# Side-chain substitutions in a minibinder against a CENP-V/GFA domain

The target is a bacterial CENP-V/GFA domain-containing protein.

Target sequence: MNEAKTSGEISGRCLCGAVTMTGVPQRPHVEACHCEMCRRWGGGAFLGIQCGADVRFTGEEHIVRYASSDWAERGFCGKCGSNLFYCFTPASNYSFPAGLFDDPGAVTLHEQIFIDEKPAYYSFAEDSVKKTGAEVIEEAKAAGFSFD

Starting binder sequence: GSDEFKDRSFHLLAMGAETFAAAYALIELIRKLREARDEDEGRRLLRARAKAFPDDPDMMRSIRRIARKHGYPDSVFDQ

Backbone model:
């Protein structure tokens, strides 16, 4: 068992260390997104750990936020350029590149979304749930329609 | 429409898997508020969404944040 399990908190930093973040993974999962936006943003699949709203930062003055949609921001370190997070802004729900954490705990690659947008030059060996963009959108619509 | 790039940012919410339905409901609320014809339709949309999640304080906080960003006072939920 590792120390993160007793508190559930994990901590990470950008490349230069000017920004740190601390949060509790909502699930013991890394999720992969292969969509064009994520690949353009980071140069490959976005491998994220979702920590929700209960996150803490140091060095916030170095965080540059880009509003990628009416409901999302992507952050990066203004000193070193490290991508720091995707944030769903209505809920302040943060997802962090897993590589920012020295010890993310016992996490596994759980799900890959937009698998239909994954280029042919890579694949992940880990067994995982794979969903196309259409499947992701259809699941969202089906769940959302129950709340009219 | 012209928001396709912004709509693709939506898919990162699915990476939170177990909360995906809640996130989609909030995105749809934002889309409906943008398309609302007048303030009365917007108020109705906000109240209906709040009633759909009566015992969910996190969802209610998100709905209030959306309302404020779209120019609705907190009193819209006092009905």
């Amino acid at each position: 068992m590792n120390e993160a399990k007793t508190s559930g908190e994990i901590s990470g930093r950008c490349l230069c260390g000017a920004v740190t973040m601390t949060g509790v993974p909502q699930r013991p999962h890394v999720e992969a997104c292969h969509c064009e936006m994520c690949r353009r943003w980071g140069g490959g699949a976005f491998l994220g750990i979702q920590c929700g709203a209960d996150v803490r930062f140091t060095g916030e003055e170095h965080i540059v936020r880009y509003a990628s949609s009416d409901w999302a921001e992507r952050g990066f370190c203004g000193k070193c350029g490290s991508n720091l997070f995707y944030c769903f802004t209505p809920a302040s729900n943060y997802s962090f590149p897993a590589g920012l954490f020295d010890d993310p705990g016992a996490v596994t690659l759980h799900e890959q979304i937009f698998i239909d947008e994954k280029p042919a030059y890579y694949s992940f060996a880990e067994d995982s749930v794979k969903k196309t963009g259409a499947e992701v959108i259809e699941e969202a619509k089906a769940a959302g329609f129950s709340f009219d | 429409g012209s928001d396709e790039f912004k709509d693709r940012s939506f898919h990162l919410l699915a990476m939170g898997a177990e909360t995906f339905a809640a996130a989609y409901a909030l995105i749809e609320l934002i889309r409906k508020l943008r398309e609302a014809r007048d303030e009365d339709e917007g108020r109705r949309l906000l109240r209906a969404r709040a009633k759909a999640f009566p015992d969910d304080p996190d969802m209610m906080r998100s709905i209030r944040r959306i309302a404020r960003k779209h120019g609705y006072p907190d009193s819209v939920f006092d009905q």

All structures and outcomes described here are computed predictions rather than measurements.

## 1. Positions 7 and 8

Swapping D to F at position 7 and R to K at position 8 is predicted to leave an about equally good binder. F7 reaches target I137, while K8 gives up the arginine's salt bridge to target E117. The gain and loss may cancel, and the starting design remains the baseline.

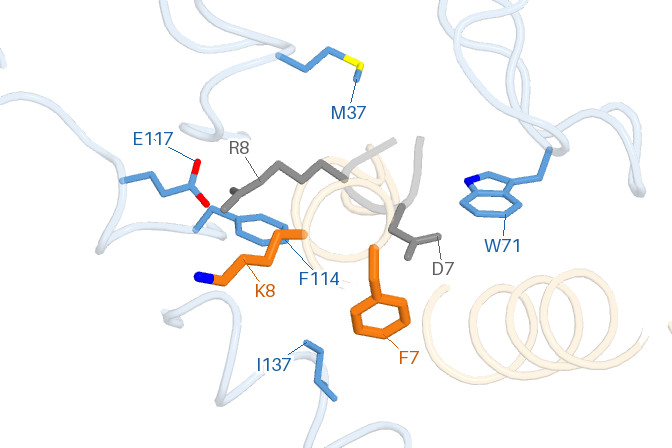
D to F at position 7 and R to K at position 8, with old side chains gray, new ones orange, and target residues including E117 and I137 blue. Each close-up shows one of several predicted models, with close polar atoms joined by dashes; the text goes by what most predictions agree on, which may be fewer bonds.

## 2. Positions 28 and 65

If we introduce E to Q at position 28 and R to V at position 65, we see tighter predicted binding. Q28 gains contact with target F147, and V65 rests on target P90 without the arginine's backbone hydrogen bond. Either substitution could be responsible, and both enter the baseline.

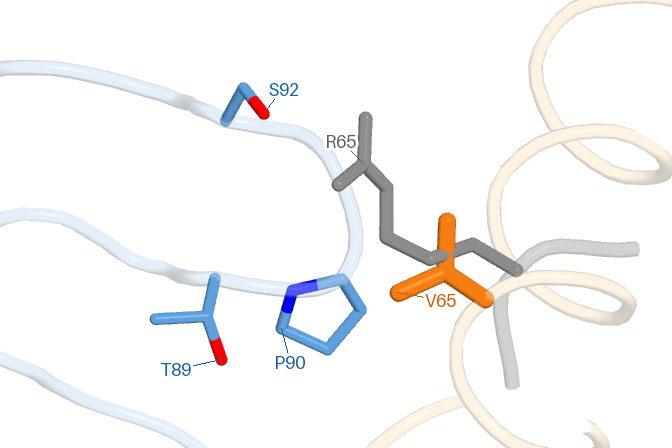
R to V at position 65, beside target T89, P90 and S92.

## 3. Positions 19 and 20

Against the baseline, T to E at position 19 with F to R at position 20 wins on predicted binding. E19 adds a salt bridge to target R27. Position 20 trades nonpolar contact with target V136 and A140 for a salt bridge to target E111, despite the like charge of target K131 nearby. Charge pairing plausibly helps, although the pose also shifts. This variant becomes the baseline.

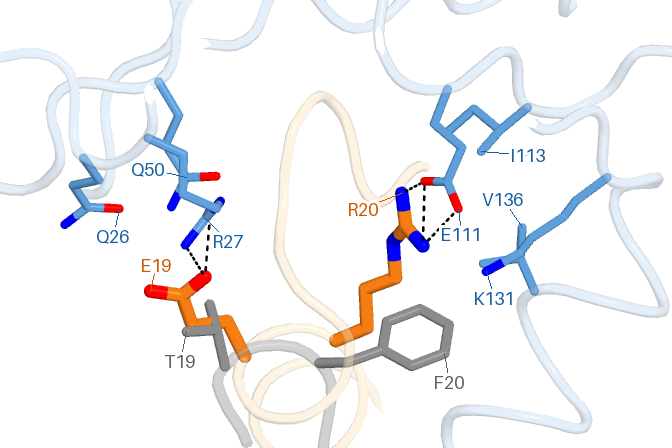
T to E at position 19 and F to R at position 20, near target R27, E111 and K131.

## 4. Positions 8 and 9

Modelled binding after R to A at position 8 and S to M at position 9 is on par with that of the baseline, which is retained. In a shifted pose, position 8 exchanges a salt bridge with target E36 for contact with target W71, and M9 meets target I113, F114 and V136. The added nonpolar contact may only offset what is lost.

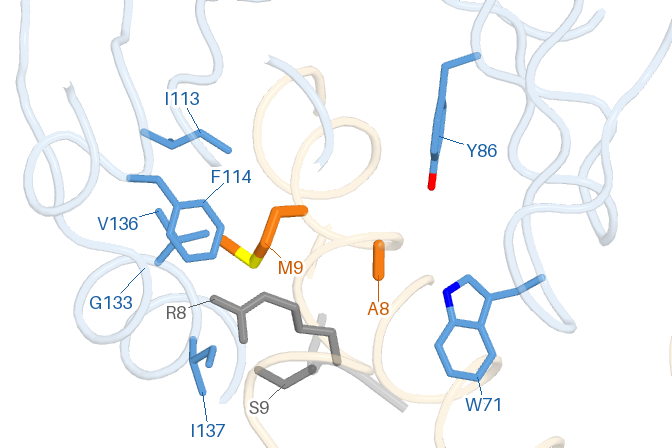
R to A at position 8 and S to M at position 9, near target W71 and F114, with the old binder superimposed on the new pose.

## 5. Positions 8 and 23

Following R to H at position 8 and A to L at position 23, predicted affinity decreases relative to the baseline. H8 lies against target C35 and F114 instead of pairing with target E36, while L23, like alanine, touches target F88. Since earlier variants tolerate losing R8, crowding at position 23 is a possible cause. Neither substitution is kept.

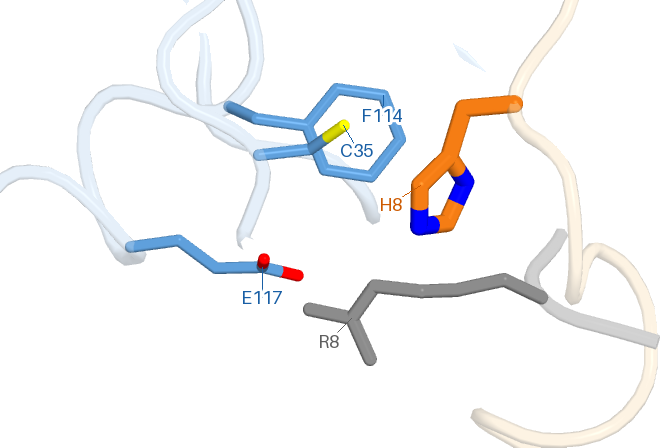
R to H at position 8, near target C35, F114 and E117, with the old binder superimposed on the new pose.

## 6. Positions 5 and 32

Swapping F to R at position 5 and K to R at position 32 is expected to leave the binder about as good as before. Position 5 loses a marginal contact with target M37, and position 32 still only grazes target D148. Both appear peripheral here, and the baseline stands.

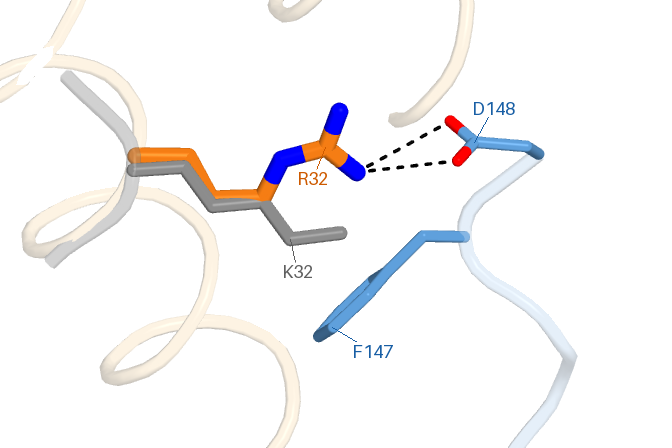
K to R at position 32, beside target F147 and D148.

## 7. Positions 31 and 66

If we introduce R to K at position 31 and I to H at position 66, we see far looser predicted binding. K31 settles against target W71, and H66 adds a hydrogen bond to the backbone of target P90. However, the pose moves and binder L13 leaves target C33 and C38. Histidine may fit poorly where isoleucine sat, though the local contacts do not explain the loss. The variant is discarded.

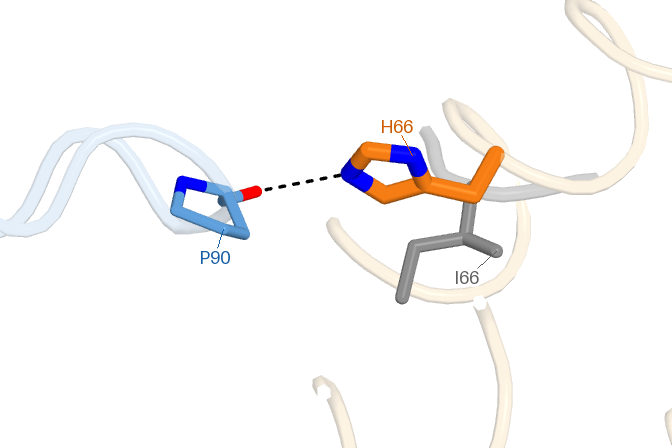
I to H at position 66, beside target P90, with the old binder superimposed on the new pose.

## 8. Positions 27 and 62

Against the baseline, I to M at position 27 with S to A at position 62 loses on predicted binding. I27 spans target W71 and F88, whereas methionine reaches only the tryptophan. A62 lacks the hydroxyl that bonds to the backbone of target P90. Either loss could matter, and the baseline is unchanged.

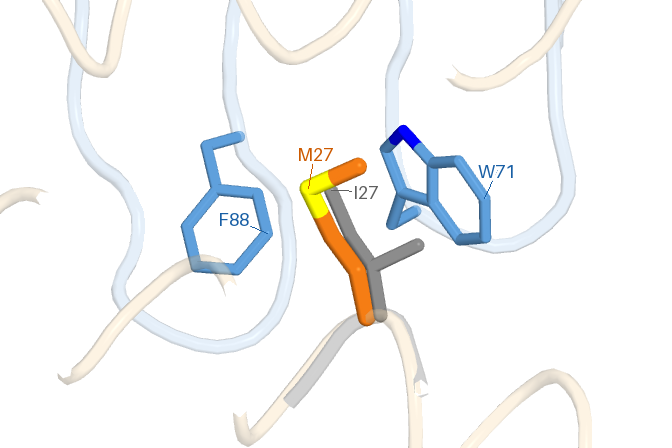
I to M at position 27, beside target W71 and F88.

## 9. Positions 32 and 49

Computed binding after K to E at position 32 and R to N at position 49 roughly matches that of the baseline. E32 makes no lasting contact, and N49 keeps the contact with target F147 but not the salt bridge to target D148. That charge pair seems dispensable, but the variant is not adopted.

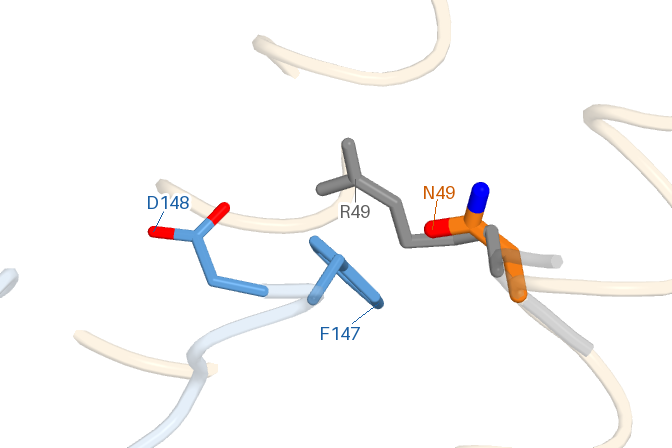
R to N at position 49, beside target F147 and D148.

## 10. Positions 26 and 69

Following L to H at position 26 and K to R at position 69, predicted affinity falls below that of the baseline, which stays. Position 26 still meets target F88, and position 69 remains at the fringe of target D70. The more polar histidine probably suits the aromatic surface less well than leucine.

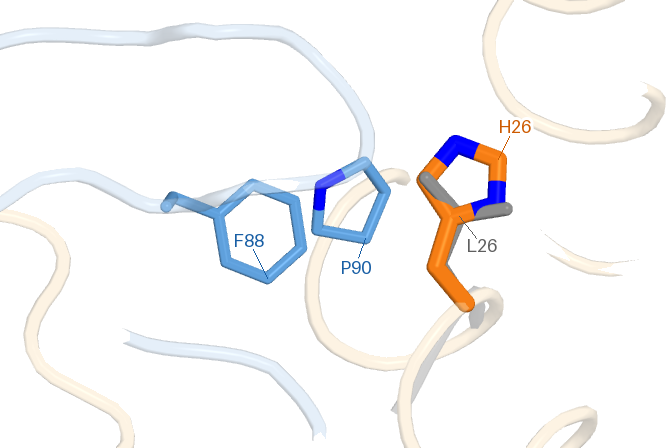
L to H at position 26, beside target F88 and P90.

## 11. Positions 15 and 49

Swapping M to R at position 15 and R to M at position 49 is predicted to leave a comparable binder. As the pose shifts, position 15 moves from target Q50 and F88 to target Q26 and R27. M49 lies against target F145 and F147, and the bridge to target D148 again disappears without evident cost. The baseline holds.

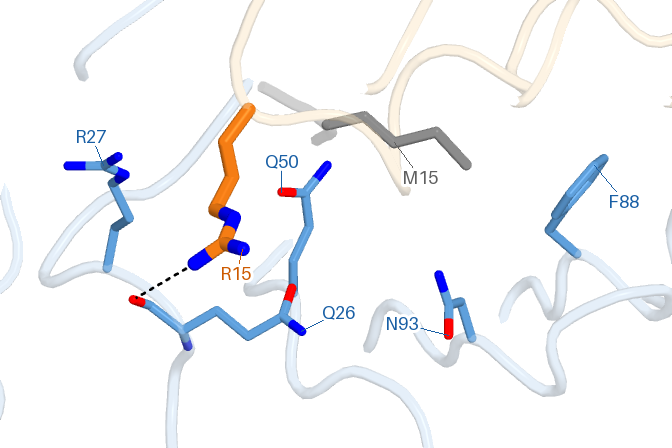
M to R at position 15, near target Q26, R27, Q50 and F88.

## 12. Positions 11 and 31

If we introduce H to A at position 11 and R to M at position 31, we see tighter modelled binding. A11 sits against target F114, replacing the contact of H11 with target C35 and its backbone hydrogen bond to target Y86. Position 31 only brushes target W71 in either form. A small residue may fit better at position 11, although its effect is not isolated. Both substitutions join the baseline.

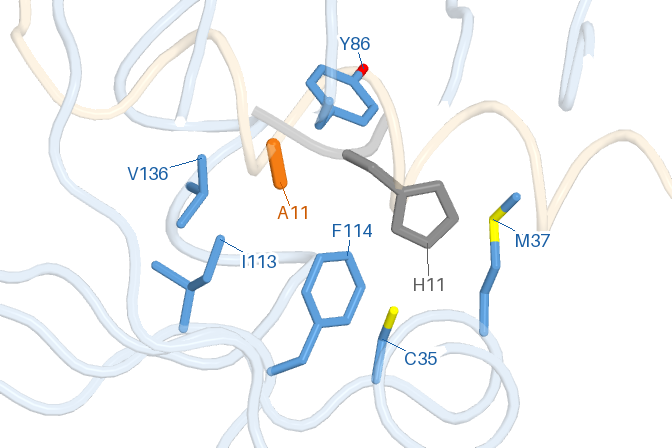
H to A at position 11, near target C35, Y86 and F114.

## 13. Positions 6 and 11

Against the baseline, K to D at position 6 with A to V at position 11 is predicted to lose on binding. Position 6 abandons target S69 and W71, including a backbone hydrogen bond, and position 11 moves from target F114 to V136. Lost anchoring or added bulk could account for this, and neither substitution is retained.

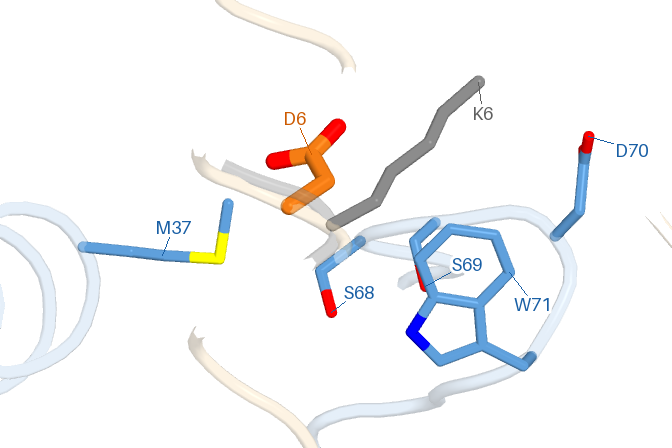
K to D at position 6, near target M37, S69 and W71.

## 14. Positions 12 and 21

Predicted binding after L to Q at position 12 and A to M at position 21 is far worse than that of the baseline. L12 nestles among target C33, C38, F46 and Y86, whereas glutamine keeps only the tyrosine. Position 21 moves from target F145 to A140 and A143. A polar amide at a largely nonpolar site is the likelier problem, and the variant is dropped.

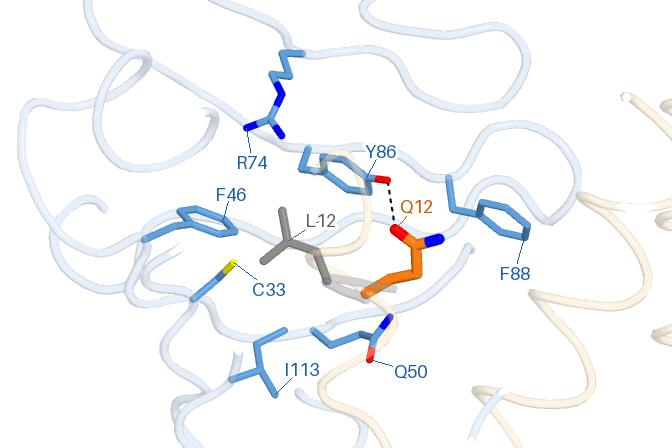
L to Q at position 12, near target C33, F46 and Y86.

## 15. Positions 20 and 66

Following R to Y at position 20 and I to M at position 66, predicted affinity decreases sharply. Y20 touches target E139 and A140 but cannot reproduce the arginine's salt bridges to target E111 and E139, and binder E19 loses target R27. M66 stays on target P90. Lost charge pairing is a plausible cause, though the altered shape at position 66 may contribute. The baseline remains.

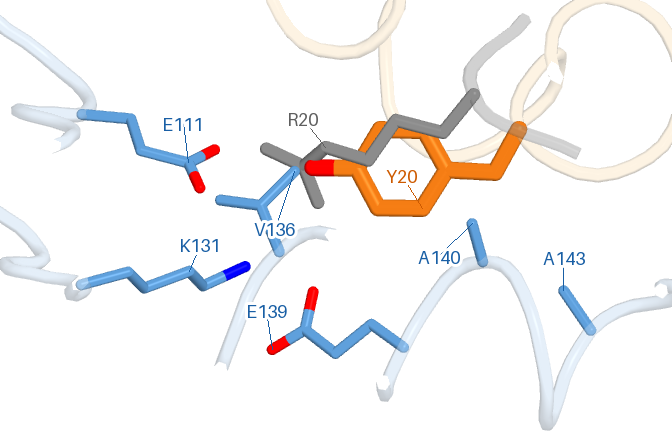
R to Y at position 20, near target E111, E139 and A140.

## 16. Positions 7 and 25

Swapping D to P at position 7 and A to Y at position 25 is expected to leave a weaker binder. P7 gains contact with target F114 and G133, and Y25 engages target F145 more closely, so the contacts do not explain the decline. Proline may disturb the binder's first helix. The variant is set aside.

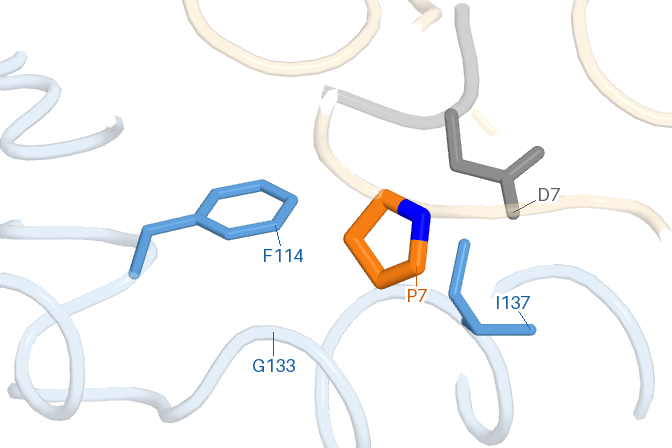
D to P at position 7, near target F114, G133 and I137.

## 17. Positions 12 and 65

If we introduce L to G at position 12 and V to S at position 65, we see looser predicted binding. G12 vacates the leucine's site, keeping only a faint contact with target Y86, and S65 scarcely reaches target P90. Both substitutions remove nonpolar surface, which probably underlies the decline, and neither is carried forward.

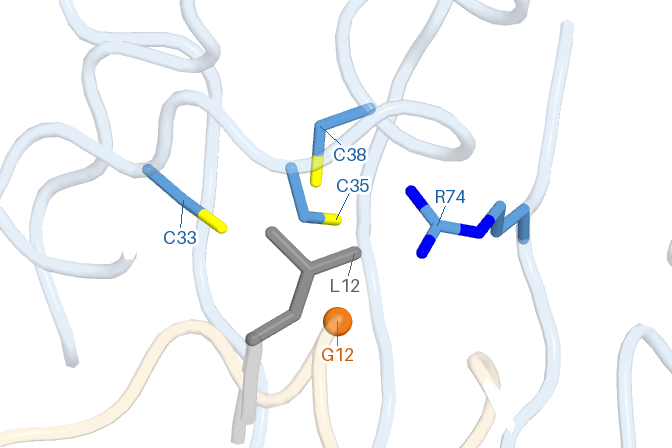
L to G at position 12, near target C33, C35 and C38, with the old binder superimposed on the new pose.

## The resulting design and the target's preferences

The best design is variant 12, whose modelled interface is confident and whose predicted binding is far better than that of the start. Its new residues are A11, E19, R20, Q28, M31 and V65.

Final sequence: GSDEFKDRSFALLAMGAEERAAAYALIQLIMKLREARDEDEGRRLLRARAKAFPDDPDMMRSIRVIARKHGYPDSVFDQ

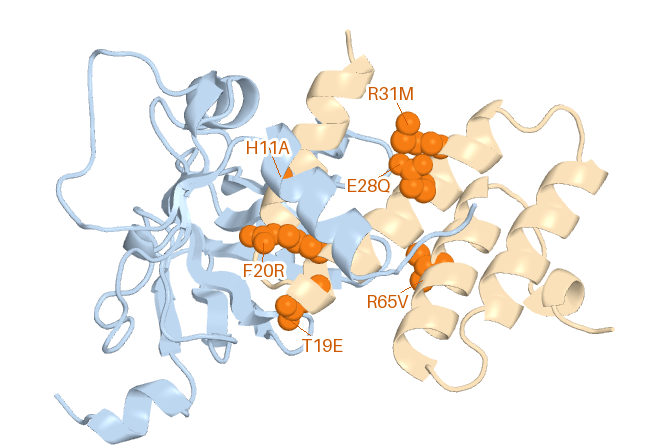
The final complex, with the target pale blue, the binder pale orange and side chains that differ from the start as orange spheres.

Because substitutions come in pairs, preferences at single positions are inferences. In the binder's first helix, the predictions favor leucine at position 12 against target C33, C38, F46 and Y86, a small residue at position 11 beside target F114, and lysine at position 6 along target S69 and W71.

In the second helix, they favor an acid at position 19 for target R27, arginine at position 20 for target E111 and E139, and aliphatic L26 and I27, with a small A23, on the surface formed by target F88 and W71. Around target P90, they favor hydrogen bonding from binder S62 and branched nonpolar residues at positions 65 and 66.

Binder positions 5, 15, 32 and 49 appear tolerant of the replacements tried. The predictions argue against polar residues at positions 12 and 26, glycine at 12, an aromatic ring at 20, an acid at 6, extra bulk at 11 or 23, proline within the first helix, and histidine or methionine in place of I66.